Notebook: nanobody variants against a DUF985 domain-containing protein

The target is a DUF985 domain-containing protein from *Dreissena polymorpha*; the sequence used may be one domain of it.

Target: MSQQSSEAEMERLKKQLGLVPHPSGYGAFRKMFKGDREVVFTSPTSHDGPRSTATSIYFLLTQPHCVTWHEHLSDEGFYWHAGGKVKVRMLTDGGTLSSVTLGDVVRHEDCMGQSIVPHDTWYCAELQEGAAYALYSAVVTPGE

Starting nanobody, the first baseline: EVQLVESGGGLVQAGGSLRLSCVASGIIIKNIWMAWYRQPPGNERDWVATIKRSSTIYADSVKGRFTVSRDNAKNTLYLQMNSLEPEDTATYYCWDWRDDIWGQGTLVTVSS

A model of the two together, with the target as the first chain:
Amino acid sequence: MSQQSSEAEMERLKKQLGLVPHPSGYGAFRKMFKGDREVVFTSPTSHDGPRSTATSIYFLLTQPHCVTWHEHLSDEGFYWHAGGKVKVRMLTDGGTLSSVTLGDVVRHEDCMGQSIVPHDTWYCAELQEGAAYALYSAVVTPGE
Amino acid sequence: EVQLVESGGGLVQAGGSLRLSCVASGIIIKNIWMAWYRQPPGNERDWVATIKRSSTIYADSVKGRFTVSRDNAKNTLYLQMNSLEPEDTATYYCWDWRDDIWGQGTLVTVSS
Repeated sequence: MSQQSSEAEMERLKKQLGLVPHPSGYGAFRKMFKGDREVVFTSPTSHDGPRSTATSIYFLLTQPHCVTWHEHLSDEGFYWHAGGKVKVRMLTDGGTLSSVTLGDVVRHEDCMGQSIVPHDTWYCAELQEGAAYALYSAVVTPGE
Repeated sequence: EVQLVESGGGLVQAGGSLRLSCVASGIIIKNIWMAWYRQPPGNERDWVATIKRSSTIYADSVKGRFTVSRDNAKNTLYLQMNSLEPEDTATYYCWDWRDDIWGQGTLVTVSS
């Protein structure tokens, strides 16, 4: 796929889905859902006060960027929609690395359509070589 | 009800400085992601700067010239803009990641 064809497709997706640049400095996103009810944990966590029930976004990841290593206090699910493959790497308790490749499960046997990163787990995400972009959803529960 | 109100915009000559303010109500901004975006006339909204719990990040076009900060006692986000250029002309919006709320914006016009 040519770089020019991919750029036109990315720009169309940004306009169609109403994506804006992500505040991390890479990619583009749009918040699609934020629950209007609040939850609190009945046992201790690191969350600062009440949280929404869930938050969901579209996220468009583009070269040359990757989602750098970071950690969420909540569980986060990733749900692939289009584009190239994305490798999600997680650092679990005890220092073990694991990974899931997000992609088109109809076309590729080495992909999953979704991946869950448990709460308090460091992770990163990276477009695989040859991909110009990937579009996926990210859902955190509880939300922000 | 969460609300964000930007102020401090205006007309300034190239090389000048402005400080924008974003006063938040209905939310405590202390430890949440807050960001500044800008929309140049006739163009799409661009990301400018983000403040997280303990760190800040900036778009390349403003690094070294703009500084984002917050005053927790006043629940206010700031954008200090120095060495302004005509290309910085835009409506500036503050934004709250948690609630996905935008202010109405404040216009900055930089004349040459």

All structures here, and every gain, loss or neutral effect reported, are computational estimates and not measurements.

1. Variant A35V, in CDR1 of the binder. The substitution is predicted to destabilize the complex with the target, and by a large margin. In the baseline, Ala35 makes only marginal contact with target Pro23, so little direct binding is at stake in the side chain itself. With Val35 the model no longer settles on a reliable placement of the binder, and the new contacts cannot be read. Valine is bulkier than alanine, and a plausible inference is that this spot next to the interface has little room for the extra carbons. The baseline stays as it is.

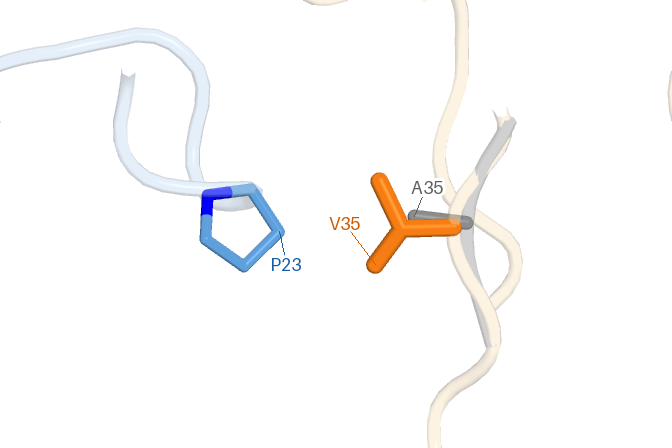
A35V in orange over the gray alanine, laid onto the earlier design's pose, with target Pro23 in blue. In every panel, a dashed line is a polar contact in that particular model; some don't hold up in repeat predictions, and the text doesn't count them.

2. Variant D100L, in CDR3. Predicted classification: strongly affinity-reducing. Asp100 lies against target Lys31 in the baseline, an acidic side chain beside a basic one. Leucine is of broadly similar size but carries no charge, and the modelled complex loses any dependable pose. The likely reason is that Leu100 cannot offer the lysine the favorable charge that aspartate does. The baseline is kept.

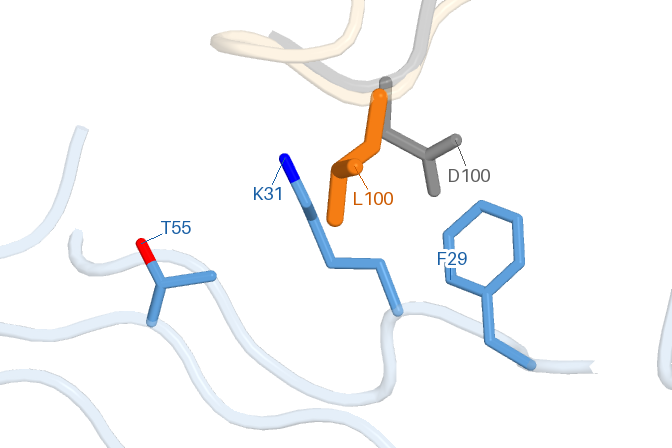
D100L laid onto the earlier design's pose, with target Phe29, Lys31 and Thr55.

3. Variant W97A + D100E, both in CDR3. Predicted binding to the target is far lower. Trp97 is a broad contact in the baseline: its side chain covers target His22, Pro23, Phe29 and Glu144, while its backbone hydrogen-bonds to target Lys31. Asp100 sits against the same lysine. After the double substitution neither position has a trustworthy placement. Alanine removes nearly all of the large aromatic surface, which probably costs a good deal, whereas glutamate keeps the negative charge of aspartate on a longer chain. The two changes arrive together, so the loss cannot be divided between them. The baseline does not move.

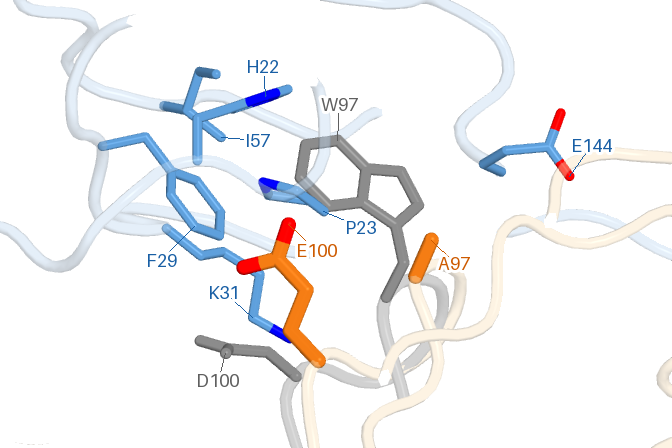
W97A + D100E, with target His22, Pro23, Phe29, Lys31, Ile57 and Glu144.

4. Variant T50V + I57F, both in CDR2. Introducing the pair into the binder is expected to lower its affinity for the target greatly. In the baseline, the Thr50 side chain hydrogen-bonds to the backbone of target Pro23 and also rests against that proline; Ile57 packs against target Ser24. Valine is close to threonine in shape but has no hydroxyl, so it cannot replace that hydrogen bond. Phenylalanine is larger than isoleucine, and flat. The variant yields no dependable interface, and with both residues changed at once it is not possible to say which matters more. The baseline is retained.

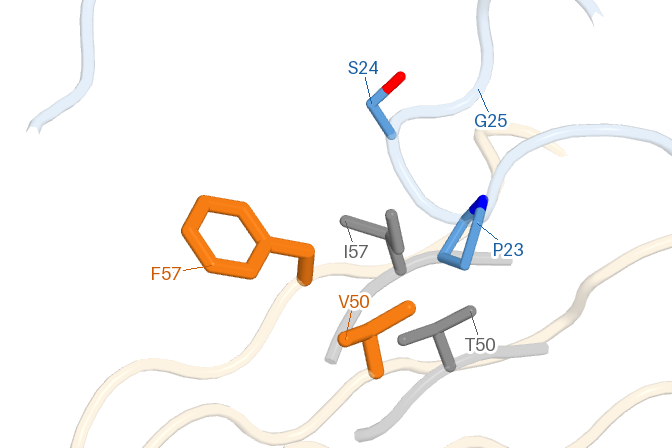
T50V + I57F, with target Pro23, Ser24 and Gly25.

5. Variant D100M, in CDR3. The variant's engagement with the target likely fades, and the predicted drop is large. The baseline contact is again Asp100 against target Lys31. Methionine is long and flexible enough to reach along a lysine, but it is uncharged, and the model gives no position for it that can be relied on. As with leucine at this site, the missing negative charge is the simplest explanation. The baseline carries on unchanged.

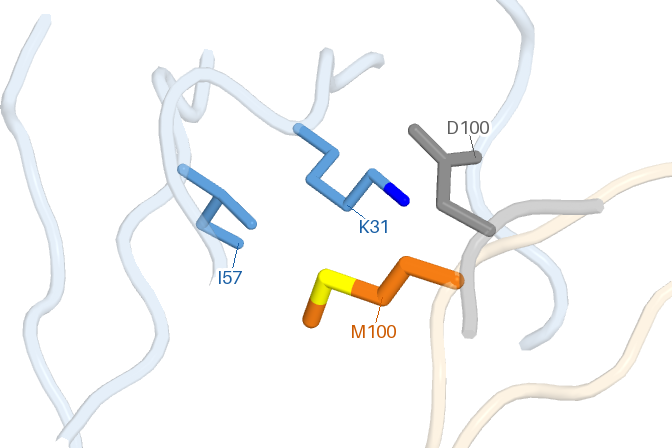
D100M, with target Lys31 and Ile57.

6. Variant D99Q + D100Q, neighbors in CDR3. The pair may render the binder much less potent at binding the target than the baseline, according to the prediction. Asp99 forms a salt bridge with target Lys34, and Asp100 lies against target Lys31, so the two acids face two lysines. Glutamine is polar and can still hydrogen-bond, but it is neutral: both negative charges disappear, and the salt bridge cannot form. The binding pose becomes unreliable. Losing charge opposite the lysines probably contributes, though the separate shares of positions 99 and 100 stay unknown. The baseline stands.

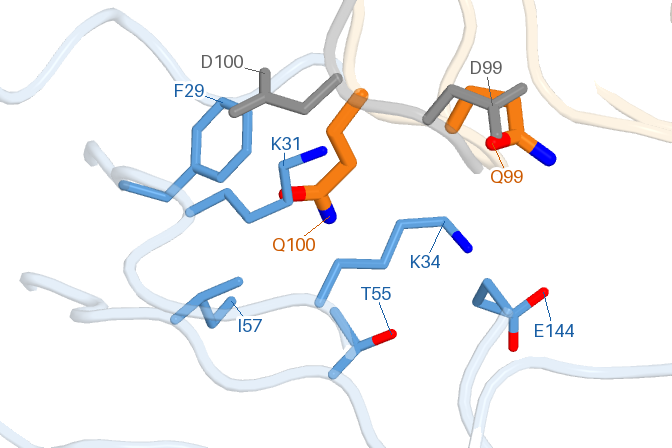
D99Q + D100Q, with target Phe29, Lys31, Lys34, Thr55, Ile57 and Glu144.

7. Variant W33K + I57K, one residue in CDR1 and one in CDR2. The double substitution is predicted to destabilize the complex with the target, a clear loss though not among the largest. Trp33 packs on target Pro23 and Ser24 in the baseline, and Ile57 packs on target Ser24. Both are hydrophobic side chains against a small, uncharged part of the target. Two lysines put positive charge there instead, with no acidic partner among the residues these positions touch, and that mismatch may explain the decline. The model finds no settled arrangement for either lysine, and their effects cannot be separated. The baseline is unchanged.

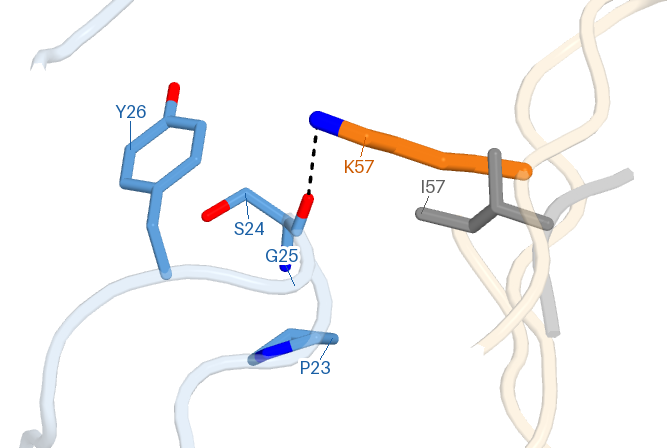
I57K, with target Pro23, Ser24, Gly25 and Tyr26.

8. Variant N31K + I32L, adjacent in CDR1. Predicted classification: affinity-enhancing, a clear gain. Asn31 only grazes target Asp48 beforehand; Lys31 of the binder forms a salt bridge with it. A positive side chain facing an acid is a natural match, and this is the likeliest source of the improvement. Residue 32 has no steady contact with the target as either isoleucine or leucine, so its share is unclear. Elsewhere, the binder's Trp47 gains a side-chain hydrogen bond to the backbone of target Pro23 and gives up its packing on target Pro21. This variant becomes the new baseline, carrying Lys31 and Leu32.

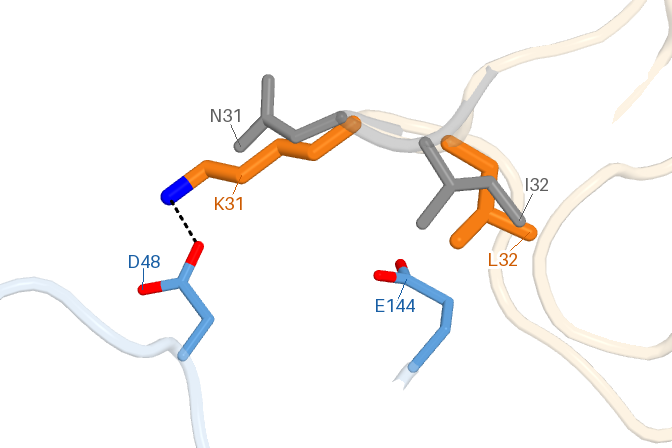
N31K + I32L, with target Asp48 and Glu144.

9. Variant D100G, in CDR3 of the new baseline. Predicted binding to the target is far lower. Asp100 still packs on target Lys31 before the change. Glycine has no side chain beyond a hydrogen, and here the model does show what is left: a faint touch on the same lysine. Both the contact surface and the negative charge are gone, which fits the size of the loss. It also agrees with the leucine and methionine results, where bulk is present but charge is not. The baseline with Lys31 and Leu32 is kept.

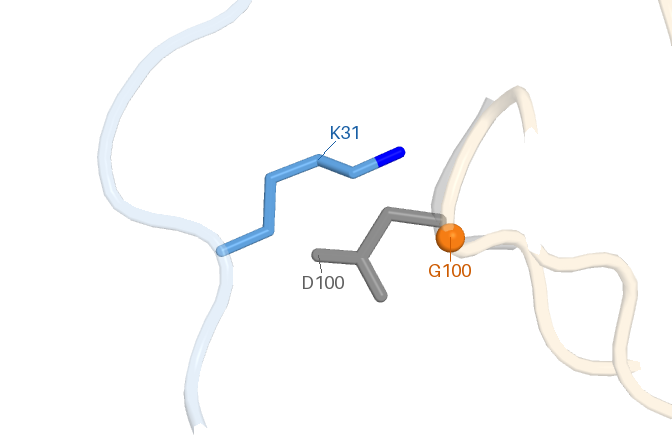
D100G, with target Lys31.

10. Variant W33L + K52D, in CDR1 and CDR2. Introducing the pair into the binder is predicted to raise its affinity for the target, again by a clear step. In the current baseline Trp33 no longer holds a steady contact with the target, unlike in the starting design. Leu33, smaller but still hydrophobic, packs on target Pro23. One reading is that the more compact side chain suits the proline better in this context. Residue 52 has no steady target contact as lysine or as aspartate, so the contacts do not show whether its change of charge helps, hurts or does nothing. Both substitutions are carried forward in the new baseline.

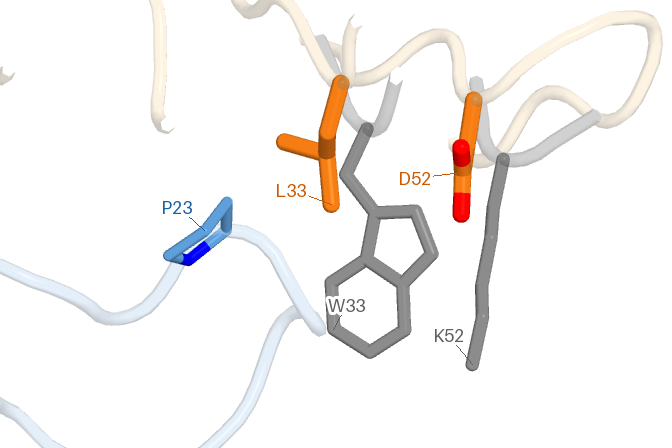
W33L + K52D, with target Pro23.

11. Variant T50D + D99E, in CDR2 and CDR3. The variant's engagement with the target likely fades, with a large predicted drop. Thr50 hydrogen-bonds through its side chain to the backbone of target Pro23 and packs on the same residue. Asp99, in this baseline, only brushes target Lys34. Aspartate at 50 places a negative charge against a proline, which has no charge to pair with it; glutamate at 99 keeps the acid but lengthens it. No reliable pose results. The charge at position 50 is a reasonable suspect, but the pairing leaves that unproven. The baseline remains.

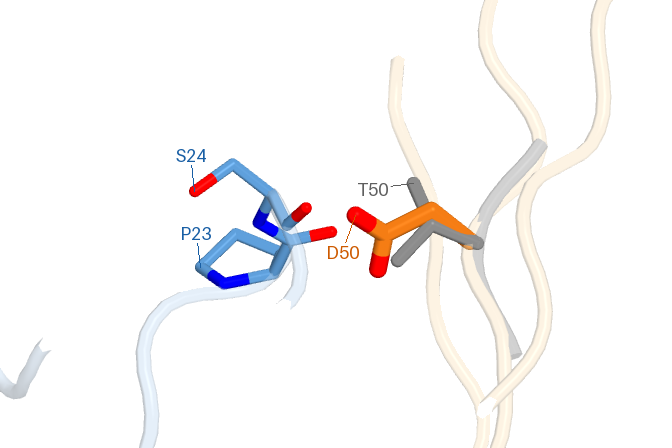
T50D laid onto the earlier design's pose, with target Pro23 and Ser24.

12. Variant T50Y, in CDR2. The substitution may render the binder far less potent at binding the target than the baseline, as modelled. The same Thr50 contacts with target Pro23 are at stake, this time with nothing else altered. Tyrosine also has a hydroxyl, but it sits at the end of a large aromatic ring, so the side chain is much bigger than threonine. The predicted complex has no dependable pose. Size is the probable problem: a hydroxyl alone is not enough if the side chain carrying it does not fit. The baseline is kept.

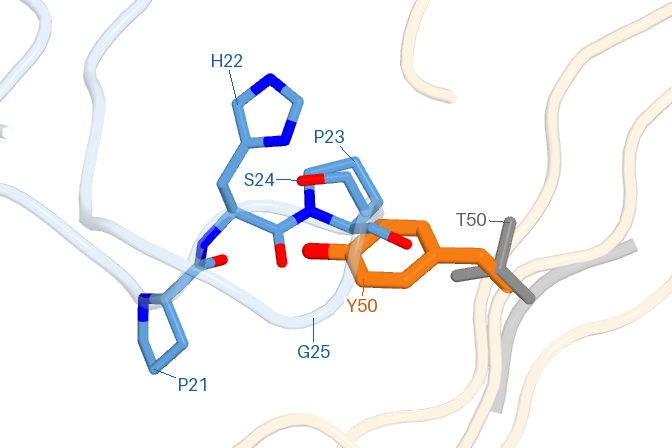
T50Y laid onto the earlier design's pose, with target Pro21, His22, Pro23, Ser24 and Gly25.

13. Variant W95Y, in CDR3. The substitution is predicted to stabilize the complex with the target, a clear improvement. Trp95 packs on target Pro23 and Phe29; Tyr95 keeps the contact with Phe29 and drops the one with Pro23. The binder's Trp97 also loses its packing on target Glu144. The contact list therefore shrinks while the prediction improves, and the contacts alone do not account for the gain. What can be said is that a smaller aromatic ring still serves against Phe29. Tyr95 joins the baseline.

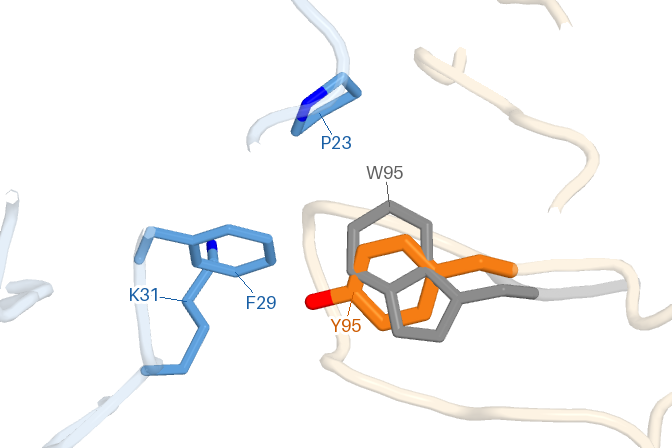
W95Y, with target Pro23, Phe29 and Lys31.

14. Variant L32I + Y95W, in CDR1 and CDR3. Predicted classification: affinity-reducing, a clear loss. Both positions return to their residues in the starting design. Residue 32 has no steady target contact before or after. Trp95 regains packing on target Pro23 while keeping target Phe29, yet the prediction worsens. This agrees with the previous result that tyrosine is preferred at 95, although the change at 32 prevents a clean attribution. More contact is evidently not the same as better predicted binding. The baseline stays.

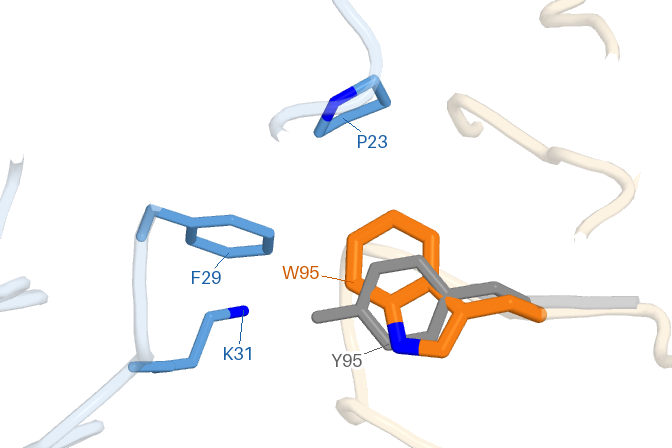
Y95W, with target Pro23, Phe29 and Lys31.

15. Variant I57N + D100E, in CDR2 and CDR3. Predicted binding to the target is far lower. Ile57 packs on target Ser24; Asn57 instead makes a side-chain hydrogen bond to the backbone of Ser24. Glu100 continues to pack on target Lys31, as Asp100 does. On paper both positions keep a partner, so the contacts do not explain so large a loss. Asparagine does give up the hydrophobic surface of isoleucine, which may be part of it, but the longer acid at 100 could be equally responsible. The baseline holds.

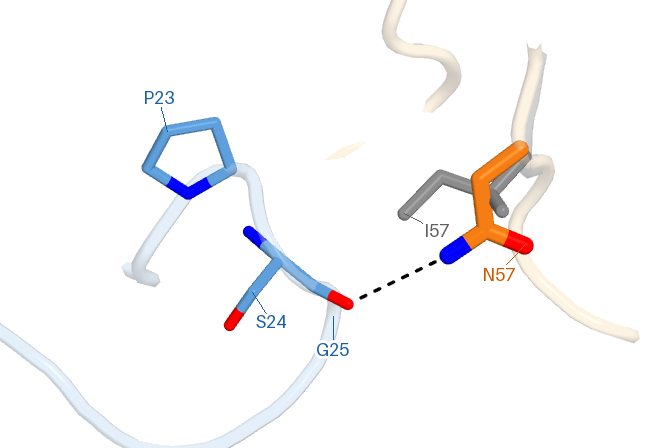
I57N, with target Pro23, Ser24 and Gly25.

16. Variant Y95W + D100S, both in CDR3. Introducing the pair into the binder is expected to lower its affinity for the target, a clear loss. Trp95 again adds packing on target Pro23 to that on target Phe29. Ser100 still packs on target Lys31 and gains a hydrogen bond to it, while the binder's Trp97 loses its packing on that lysine. Serine is polar but neutral, so the hydrogen bond may not make up for the lost negative charge; the tryptophan at 95 may also contribute. The baseline is unchanged.

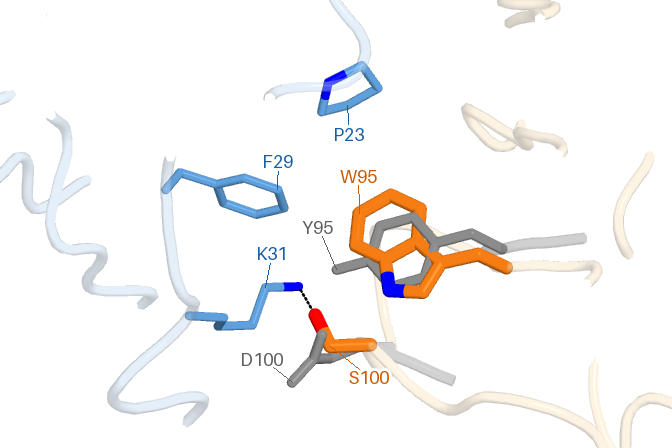
Y95W + D100S, with target Pro23, Phe29 and Lys31.

The best design overall is the baseline reached with W95Y. It differs from the starting nanobody by N31K + I32L + W33L + K52D + W95Y, and it is predicted to bind far better than that start.

Final nanobody: EVQLVESGGGLVQAGGSLRLSCVASGIIIKKLLMAWYRQPPGNERDWVATIDRSSTIYADSVKGRFTVSRDNAKNTLYLQMNSLEPEDTATYYCYDWRDDIWGQGTLVTVSS

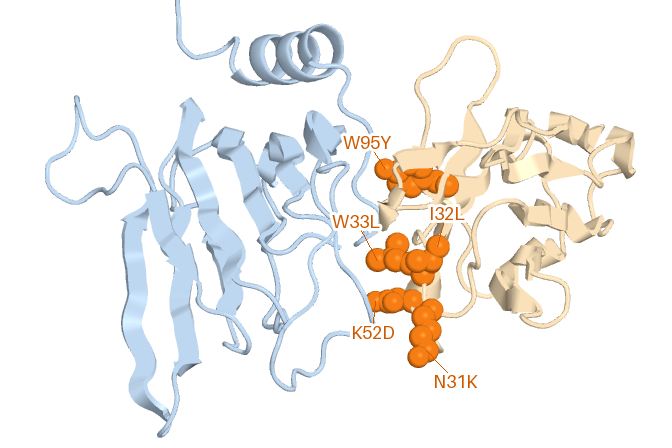
The whole final complex, target in pale blue and binder in pale orange, with the side chains that differ from the start as orange spheres.

What this target wants from a binder, as far as the predictions go, is a compact, mostly hydrophobic surface over the loop around Pro23, flanked by well-placed charges.

Around target Pro23 and Ser24, the predictions favor a modest hydrophobic residue at 33, where leucine packs on the proline, and threonine at 50, whose side chain both packs and hydrogen-bonds to the Pro23 backbone. Valine, aspartate and tyrosine at 50 all appear in losing variants, but only tyrosine is tested alone. Isoleucine at 57 is best left in place: phenylalanine, lysine and asparagine all accompany losses, each alongside another change. Position 35 appears to tolerate little added bulk.

Near target Phe29, an aromatic residue at 95 is used throughout, and tyrosine is favored over tryptophan. Trp97 spans several target residues in the final model, and its one replacement, by alanine, comes in a losing pair.

The charged residues of the target call for opposite charges. Lysine at 31 suits target Asp48. Aspartate at 99 forms a salt bridge with target Lys34 in the final model, and aspartate at 100 faces target Lys31. Neutral side chains at 100 lose every time, clearly so for leucine, methionine and glycine, which are tested alone. Glutamate there also gives no gain, but only in combination with other changes.

The predictions advise against removing the acids that face the lysines, placing charge against the Pro23 loop, enlarging position 50, or judging a substitution only by how many contacts it adds.